Scientist: The target is a PIN domain-containing protein from Cyanophyceae: MIVILDSNILALLVTPLDEKFSEDEKLGTEIHQCTKWFERLLSKGARIIVSDICDYEVRREFIRIKSKSVQELDNLRDLIEFKPVTFAVLEKAAELWAEARYLSQSNKIKENIDVDCIMAAQWCLLKEQYPGRKIIIATKNIKDFQRVTDCDVWQNITYL

The starting design is an 81-residue minibinder: SEFFDELMGREEGVSAGQVRYVSVLMKRELERRGASPELMRAIEELVAAANEYHERALRGDDPALNRRLLDRLREIVAAAQ

A model of the two together, with the target as the first chain:
């Protein structure tokens, strides 16, 4: 199984828990739960992938607020695979972007779908490379990816 | 690390992804300890081989390679004791 992480999931995995939380409070946080989910997938042998566009999206915010979490993002690059945004990815993403704009003539799409289209393009290229494999985008917002990709909320993704 | 110890003791039911994961975990631990340059080169070579095996094994497992990588990991762990 191949799992592609959305920027929101990536951010959860690199955000430290507040040291003032009690142990019960820590166990109830989304950060803790997402970290345990991530560790469980890895321990089962899942291949976890992040697009470099999601690294960029999370990194620029950490730099803006001068967060030490940039170091955790760097540490994560050693643990899981970060895929570059190649020209082939951008070419496919441009096609998906144009299709989404054509289909949405009511002005109800998001103002900026560039990251979504790049992630969907990376899913498409991976699916071409591994057509018999389950490749799924882990997200909080399936509406961003469900037209083109196999995606689900991260809590529903398990590896048996 | 109960997971690490359990996996290192198994002879079957270990996937290429699990071999890769424990190899990366060992690399991180050796970095944290400030291991010798020799041990660091050894674990880096193993992680590179485990990554390549993991990608190839998406098309089919190789039990002989799986065993060879785990045996090499066991040697590195023993040398780090």
């Amino acid at each position: 199984m191949i799992v592609i992480l959305d920027s929101n999931i990536l951010a959860l995995l690199v955000t430290p828990l507040d040291e003032k939380f009690s142990e019960d409070e820590k166990l109830g946080t989304e950060i803790h739960q997402c970290t345990k989910w991530f560790e469980r997938l890895l321990s089962k042998g899942a291949r976890i992938i992040v697009s470099d566009i999601c690294d960029y999206e999370v990194r620029r915010e950490f730099i803006r607020i001068k967060s030490k979490s940039v170091q955790e993002l760097d540490n994560l690059r050693d643990l899981i695979e970060f895929k570059p945004v190649t020209f082939a990815v951008l070419e496919k993403a441009a096609e998906l972007w144009a299709e989404a704009r054509y289909l949405s003539q009511s002005n109800k799409i998001k103002e900026n779908i560039d990251v979504d289209c790049i992630m969907a393009a990376q899913w498409c290229l991976l699916k071409e490379q591994y057509p018999g494999r389950k490749i799924i985008i882990a997200t909080k917002n399936i509406k961003d990816f469900q037209r083109v990709t196999d995606c689900d909320v991260w809590q529903n993704i398990t590896y048996l | 690390s109960e997971f690490f110890d359990e996996l290192m003791g198994r002879e079957e039911g270990v996937s290429a992804g699990q071999v890769r994961y424990v190899s990366v975990l060992m690399k991180r631990e050796l970095e944290r300890r400030g291991a010798s340059p020799e041990l660091m080169r050894a674990i880096e070579e193993l992680v590179a081989a485990a990554n390549e095996y993991h990608e190839r094994a998406l098309r089919g497992d190789d039990p002989a390679l799986n065993r060879r990588l785990l045996d090499r990991l066991r040697e590195i762990v023993a040398a780090a004791q």

Where do they meet?

Colleague: The structures and binding effects here are a model's predictions, plausible but unmeasured. Binder helix 2 lies against a helical patch of the target that includes L42, S43, K44, N75 and L79, and helix 1 also touches S43. Binder helix 3 meets the target's strand residue R47 and loop residues Y130 and R133.

Scientist: Each trial mutates the best design so far, the template, and is compared with it. Briefly, what does R20→F do to binding?

Colleague: It is predicted to impair it severely. Binder R20, in helix 2, hydrogen-bonds to the backbone of target L79. Phenylalanine cannot make that bond, and this variant has no reliable placement on the target. The starting design remains the template.

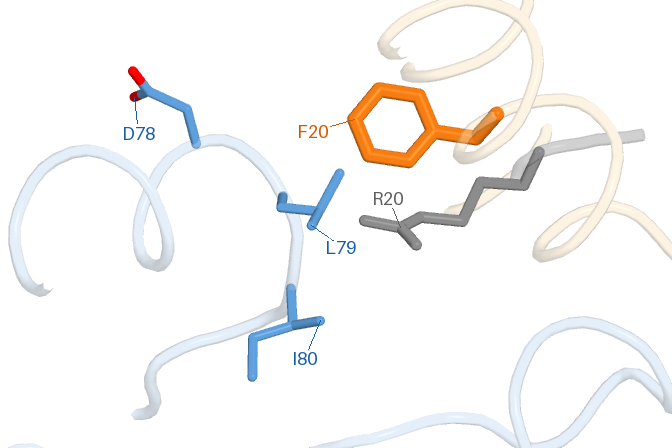
Binder R20→F, with the old side chain gray, the new one orange, and target D78, L79 and I80 blue. Each close-up shows one of several predicted models, with close polar atoms joined by dashes; only those that persist from model to model count as bonds in the text.

Scientist: I'm curious whether V22→A leaves the target bound more firmly.

Colleague: Yes, far more firmly in the model. Neither residue at this helix 2 position makes steady target contact, while binder E55 trades its salt bridge with target R47 for packing. The contacts don't explain so large a gain, though alanine suits a helix better than valine and may stabilize this one. V22→A enters the template.

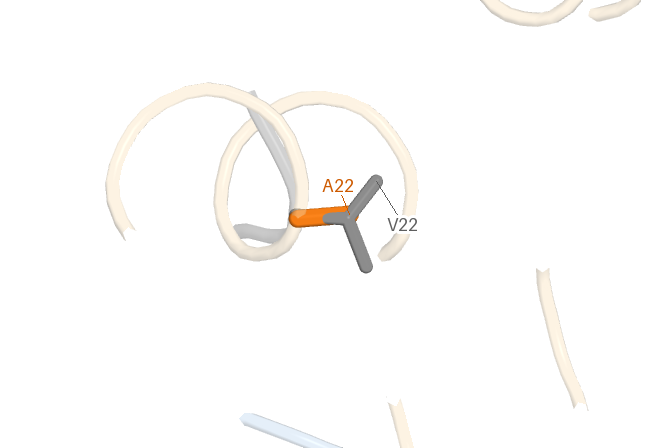
Binder V22→A, with no target residue near enough to draw.

Scientist: Does R59→W help or hurt?

Colleague: It hurts, by prediction. Tryptophan at this helix 3 position rests against target Y130, as arginine does, but binder Q18 and E55 lose their packing with target K44 and R47, respectively. The bulky ring may shift the binder. The template keeps R59.

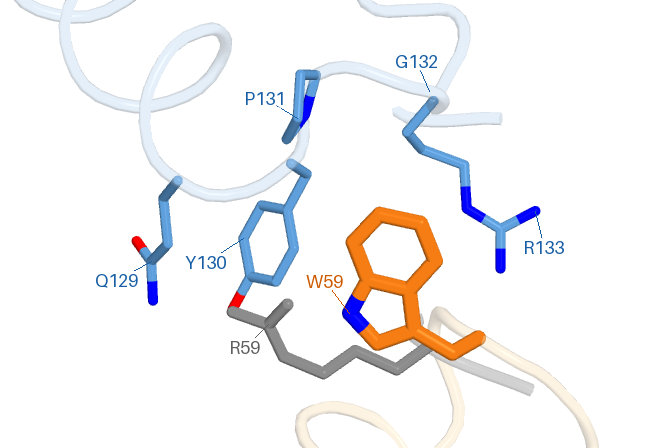
Binder R59→W beside target Q129, Y130 and R133.

Scientist: Does R59→Y improve recognition of the target?

Colleague: No, predicted recognition worsens. Tyrosine stays against target Y130 and adds a hydrogen bond to the backbone of target Q129, while binder E55 again loses its packing with target R47. The extra bond apparently doesn't offset the cost of a ring here, so the template stands.

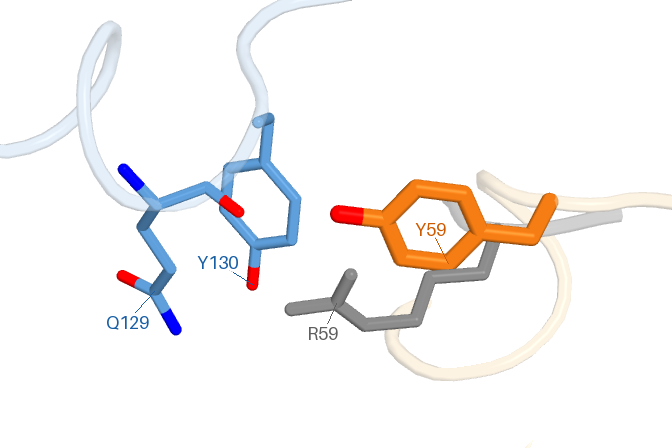
Binder R59→Y beside target Q129 and Y130.

Scientist: Does R59→D make this a weaker binder?

Colleague: No, computed binding is about unchanged. The short aspartate only grazes target Y130 and R133, and the same E55 packing disappears. Neither that packing nor close contact with Y130 seems essential, which suggests bulk is the trouble with the aromatics. R59 stays.

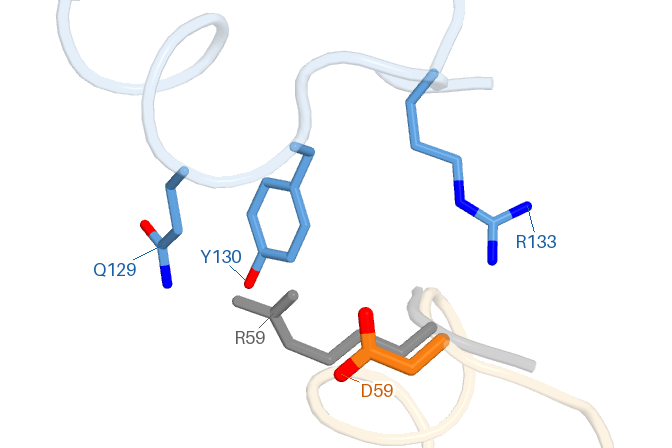
Binder R59→D beside target Q129, Y130 and R133.

Scientist: What is the expected outcome of R28→N?

Colleague: Probably diminished binding. From helix 2, binder R28 hydrogen-bonds to the backbone of target N75 and lies against target L79. Asparagine seems too short for either job and makes no lasting contact. Binder E55 regains a salt bridge to target R47 and a hydrogen bond to target Y130, but the template still does better.

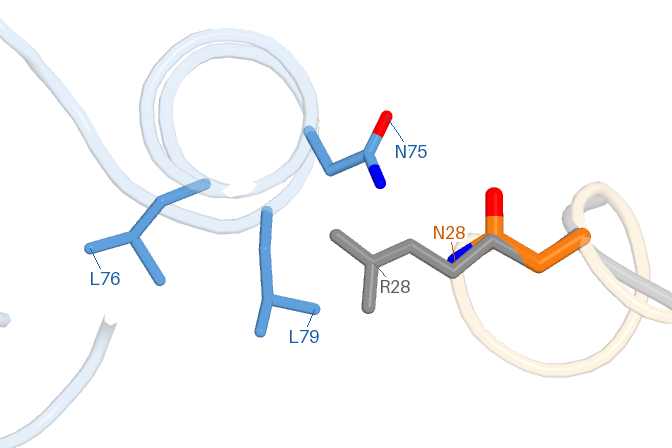
Binder R28→N beside target N75, L76 and L79.

Scientist: In brief, Q18→I and binding?

Colleague: Greatly impaired, the model predicts. Binder Q18, in helix 2, hydrogen-bonds to the backbone of target S43 and touches target K44. Isoleucine has no polar tip and instead packs against target L42 and S43. Other contacts rearrange: binder F3 and Y21 leave S43 and meet target E39 and F38, respectively. The glutamine's bond may hold the helix in register, and the template retains it.

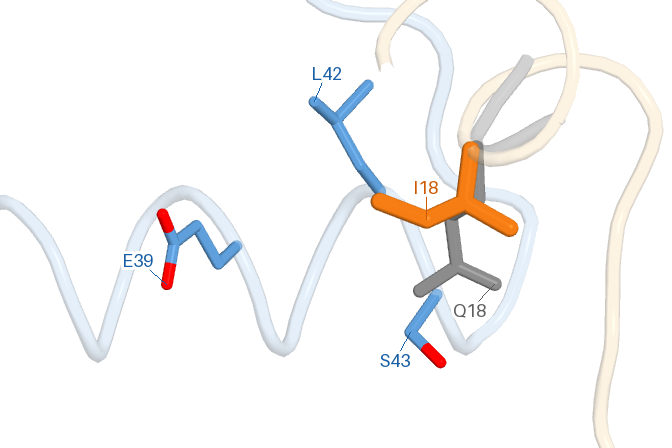
Binder Q18→I beside target E39, L42 and S43, with the old binder laid onto the new pose.

Scientist: Would F3→H hold the target more firmly than the template does?

Colleague: No, about as firmly, by prediction. Histidine, in helix 1, keeps phenylalanine's contact with target S43 and adds target E39. Binder R20, V24 and R28 gain contacts with target D78, while binder E55 and L58 lose packing with target R47 and I2, respectively. These changes may cancel out. F3 stays.

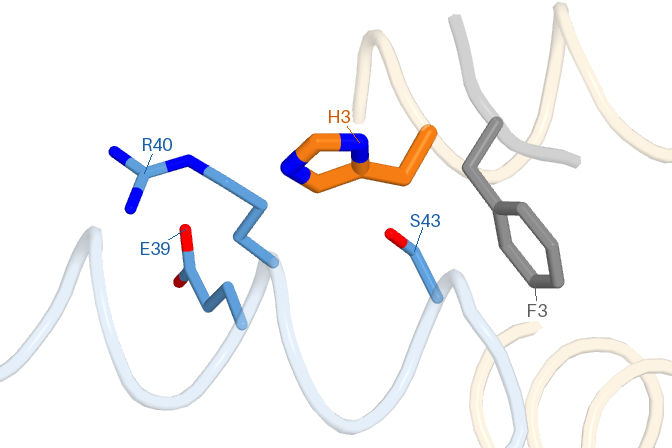
Binder F3→H beside target E39, R40 and S43.

Scientist: Is R28→V a help or a hindrance?

Colleague: A large predicted hindrance. The model cannot settle on a bound arrangement. Valine presumably lacks the reach to cover target L79, and its side chain cannot hydrogen-bond to target N75. The template is unchanged.

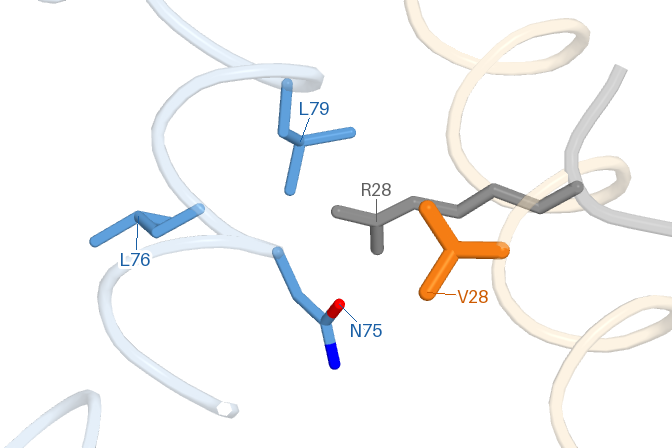
Binder R28→V beside target N75, L76 and L79.

Scientist: Does V24→G confer better recognition?

Colleague: No, modelled recognition worsens sharply, and the binder's position becomes uncertain. Binder V24, in helix 2, packs against target L79. Glycine removes that nonpolar side chain and tends to loosen helices, and either effect could matter. V24 stays.

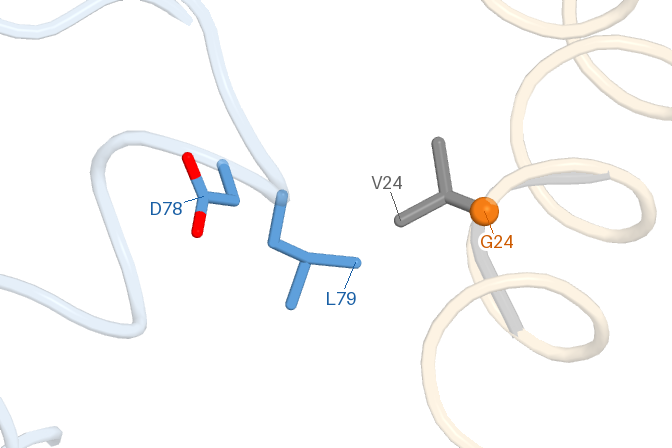
Binder V24→G beside target D78 and L79, with the variant laid onto the earlier design's pose.

Scientist: Does A57→M weaken the binder?

Colleague: No, predicted binding is much the same. Alanine, in helix 3, only brushes target R133, and methionine only brushes that residue and target Y130. Binder E55 gains a salt bridge with target K83 and a backbone hydrogen bond to Y130, but binder L58 comes away from target I2 and R47. With no net benefit, the template keeps A57.

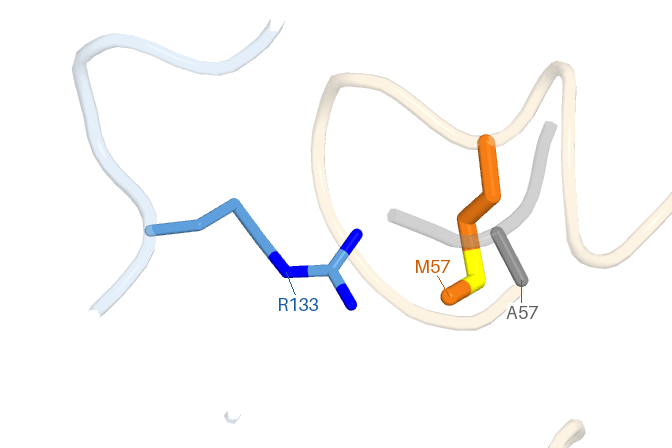
Binder A57→M beside target R133.

Scientist: What should we expect from Q18→L?

Colleague: Probably much poorer binding, with no dependable pose. Like isoleucine, leucine cannot replace glutamine's hydrogen bond to the backbone of target S43, which strengthens the case that this bond matters. Q18 stays.

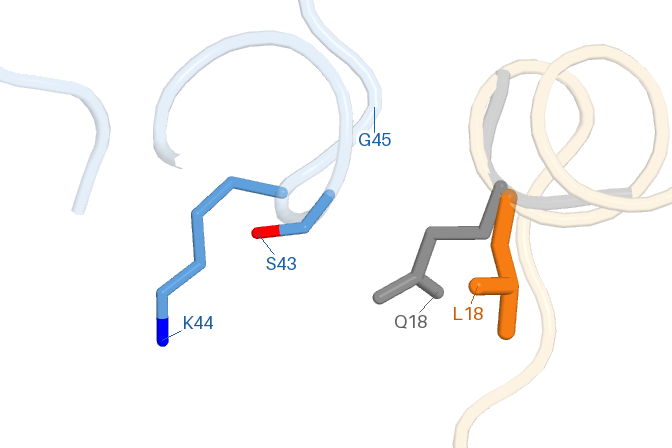
Binder Q18→L beside target S43, K44 and G45, with the variant laid onto the earlier design's pose.

Scientist: Briefly, how does R28→I affect binding?

Colleague: It is predicted to impair it badly, leaving no trustworthy complex. Isoleucine is larger than valine but still lacks arginine's reach and its bond to target N75. Both nonpolar replacements fare far worse, so hydrophobicity near target L79 seems insufficient. R28 stays.

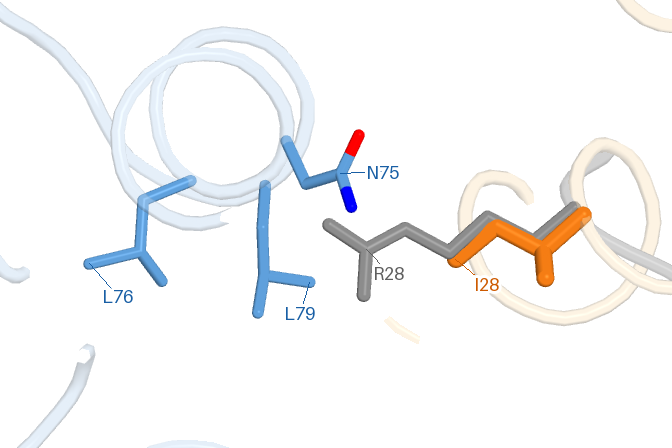
Binder R28→I beside target N75, L76 and L79, with the variant laid onto the earlier design's pose.

Scientist: I wonder whether Y21→F gives a firmer hold on the target.

Colleague: No, a far looser one in the prediction. Both rings, on helix 2, pack against target L42, S43 and L79. Only the hydroxyl is removed, so it appears important, but the contacts don't show why. The template keeps Y21.

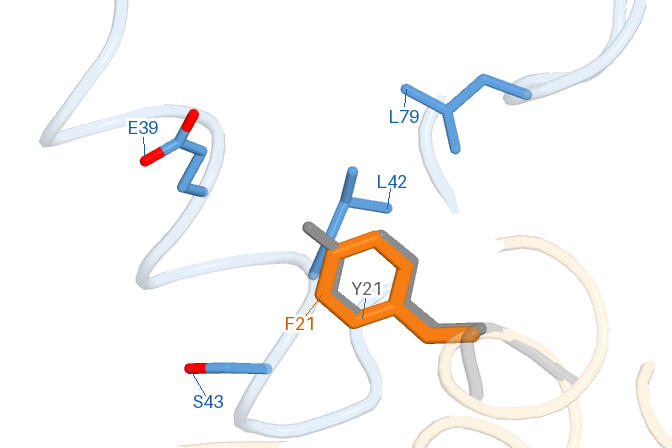
Binder Y21→F beside target E39, L42, S43 and L79.

Scientist: Does the binder mutation E44→R help or hurt?

Colleague: It helps, according to the model. Neither residue at this helix 3 position steadily touches the target. Yet target D78 gains three binder partners: R20 hydrogen-bonds to its backbone, V24 packs against it, and K27 forms a salt bridge. The charge reversal may act indirectly, by changing how helix 2 sits. The template becomes V22→A + E44→R.

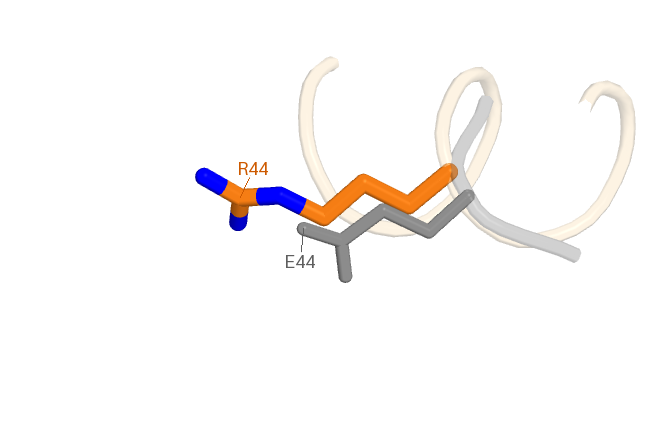
Binder E44→R, with no target residue near enough to draw.

Scientist: On this template, does R20→F improve recognition?

Colleague: Yes, predicted recognition improves greatly, and the mutation is kept. Phenylalanine gives up arginine's hydrogen bonds to the backbone of target D78 and L79 but still packs against L79, a good nonpolar partner for a ring. Binder N51 and H54 gain hydrogen bonds to target R47. The same mutation does very poorly on the starting design, so perhaps a better seated helix 2 can spare arginine's bonds. The trials don't separate whether V22→A, E44→R or both allow this.

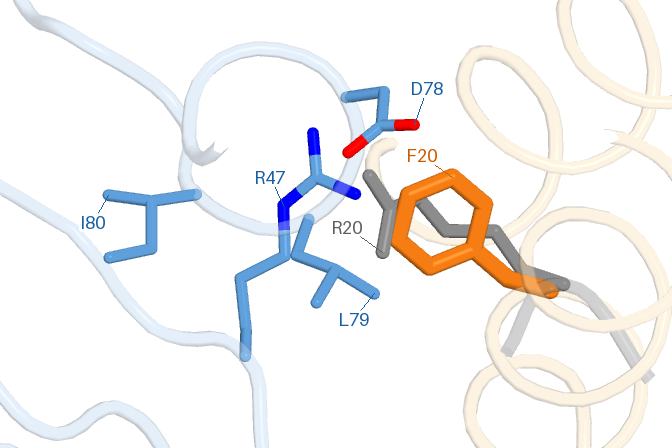
Binder R20→F beside target R47, D78, L79 and I80.

Scientist: Which design ranks best overall?

Colleague: R20→F + V22→A + E44→R, predicted to bind far better than the start: SEFFDELMGREEGVSAGQVFYASVLMKRELERRGASPELMRAIRELVAAANEYHERALRGDDPALNRRLLDRLREIVAAAQ

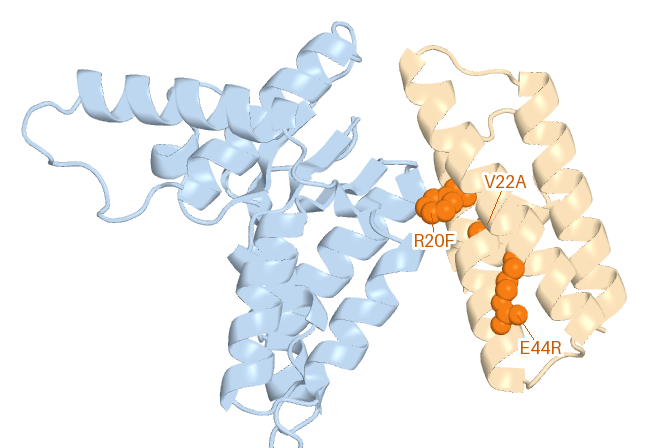
The final complex, with the target pale blue, the binder pale orange, and side chains that differ from the start as orange spheres.

Scientist: So what does this target want from a binder?

Colleague: The predictions favor a helix that surrounds target L79 with binder F20, Y21, V24 and R28, with polar anchors at both ends. Binder Q18 bonds to the backbone of target S43, binder R28 bonds to that of target N75, and binder K27 and R28 form salt bridges with target D78. On helix 3, binder N51 and H54 hydrogen-bond to target R47, while binder L58 packs among target I2, R47 and Y130.

On the binder, they favor glutamine at 18, tyrosine at 21, valine at 24 and a long arginine at 28. Away from direct contact they favor alanine at 22 and arginine at 44, and with those in place, phenylalanine at 20. Positions 3 and 57 tolerate the substitutions tried. The predictions argue against nonpolar replacements at 18, removing the hydroxyl at 21, glycine at 24, shorter side chains at 28 and bulky aromatics at 59.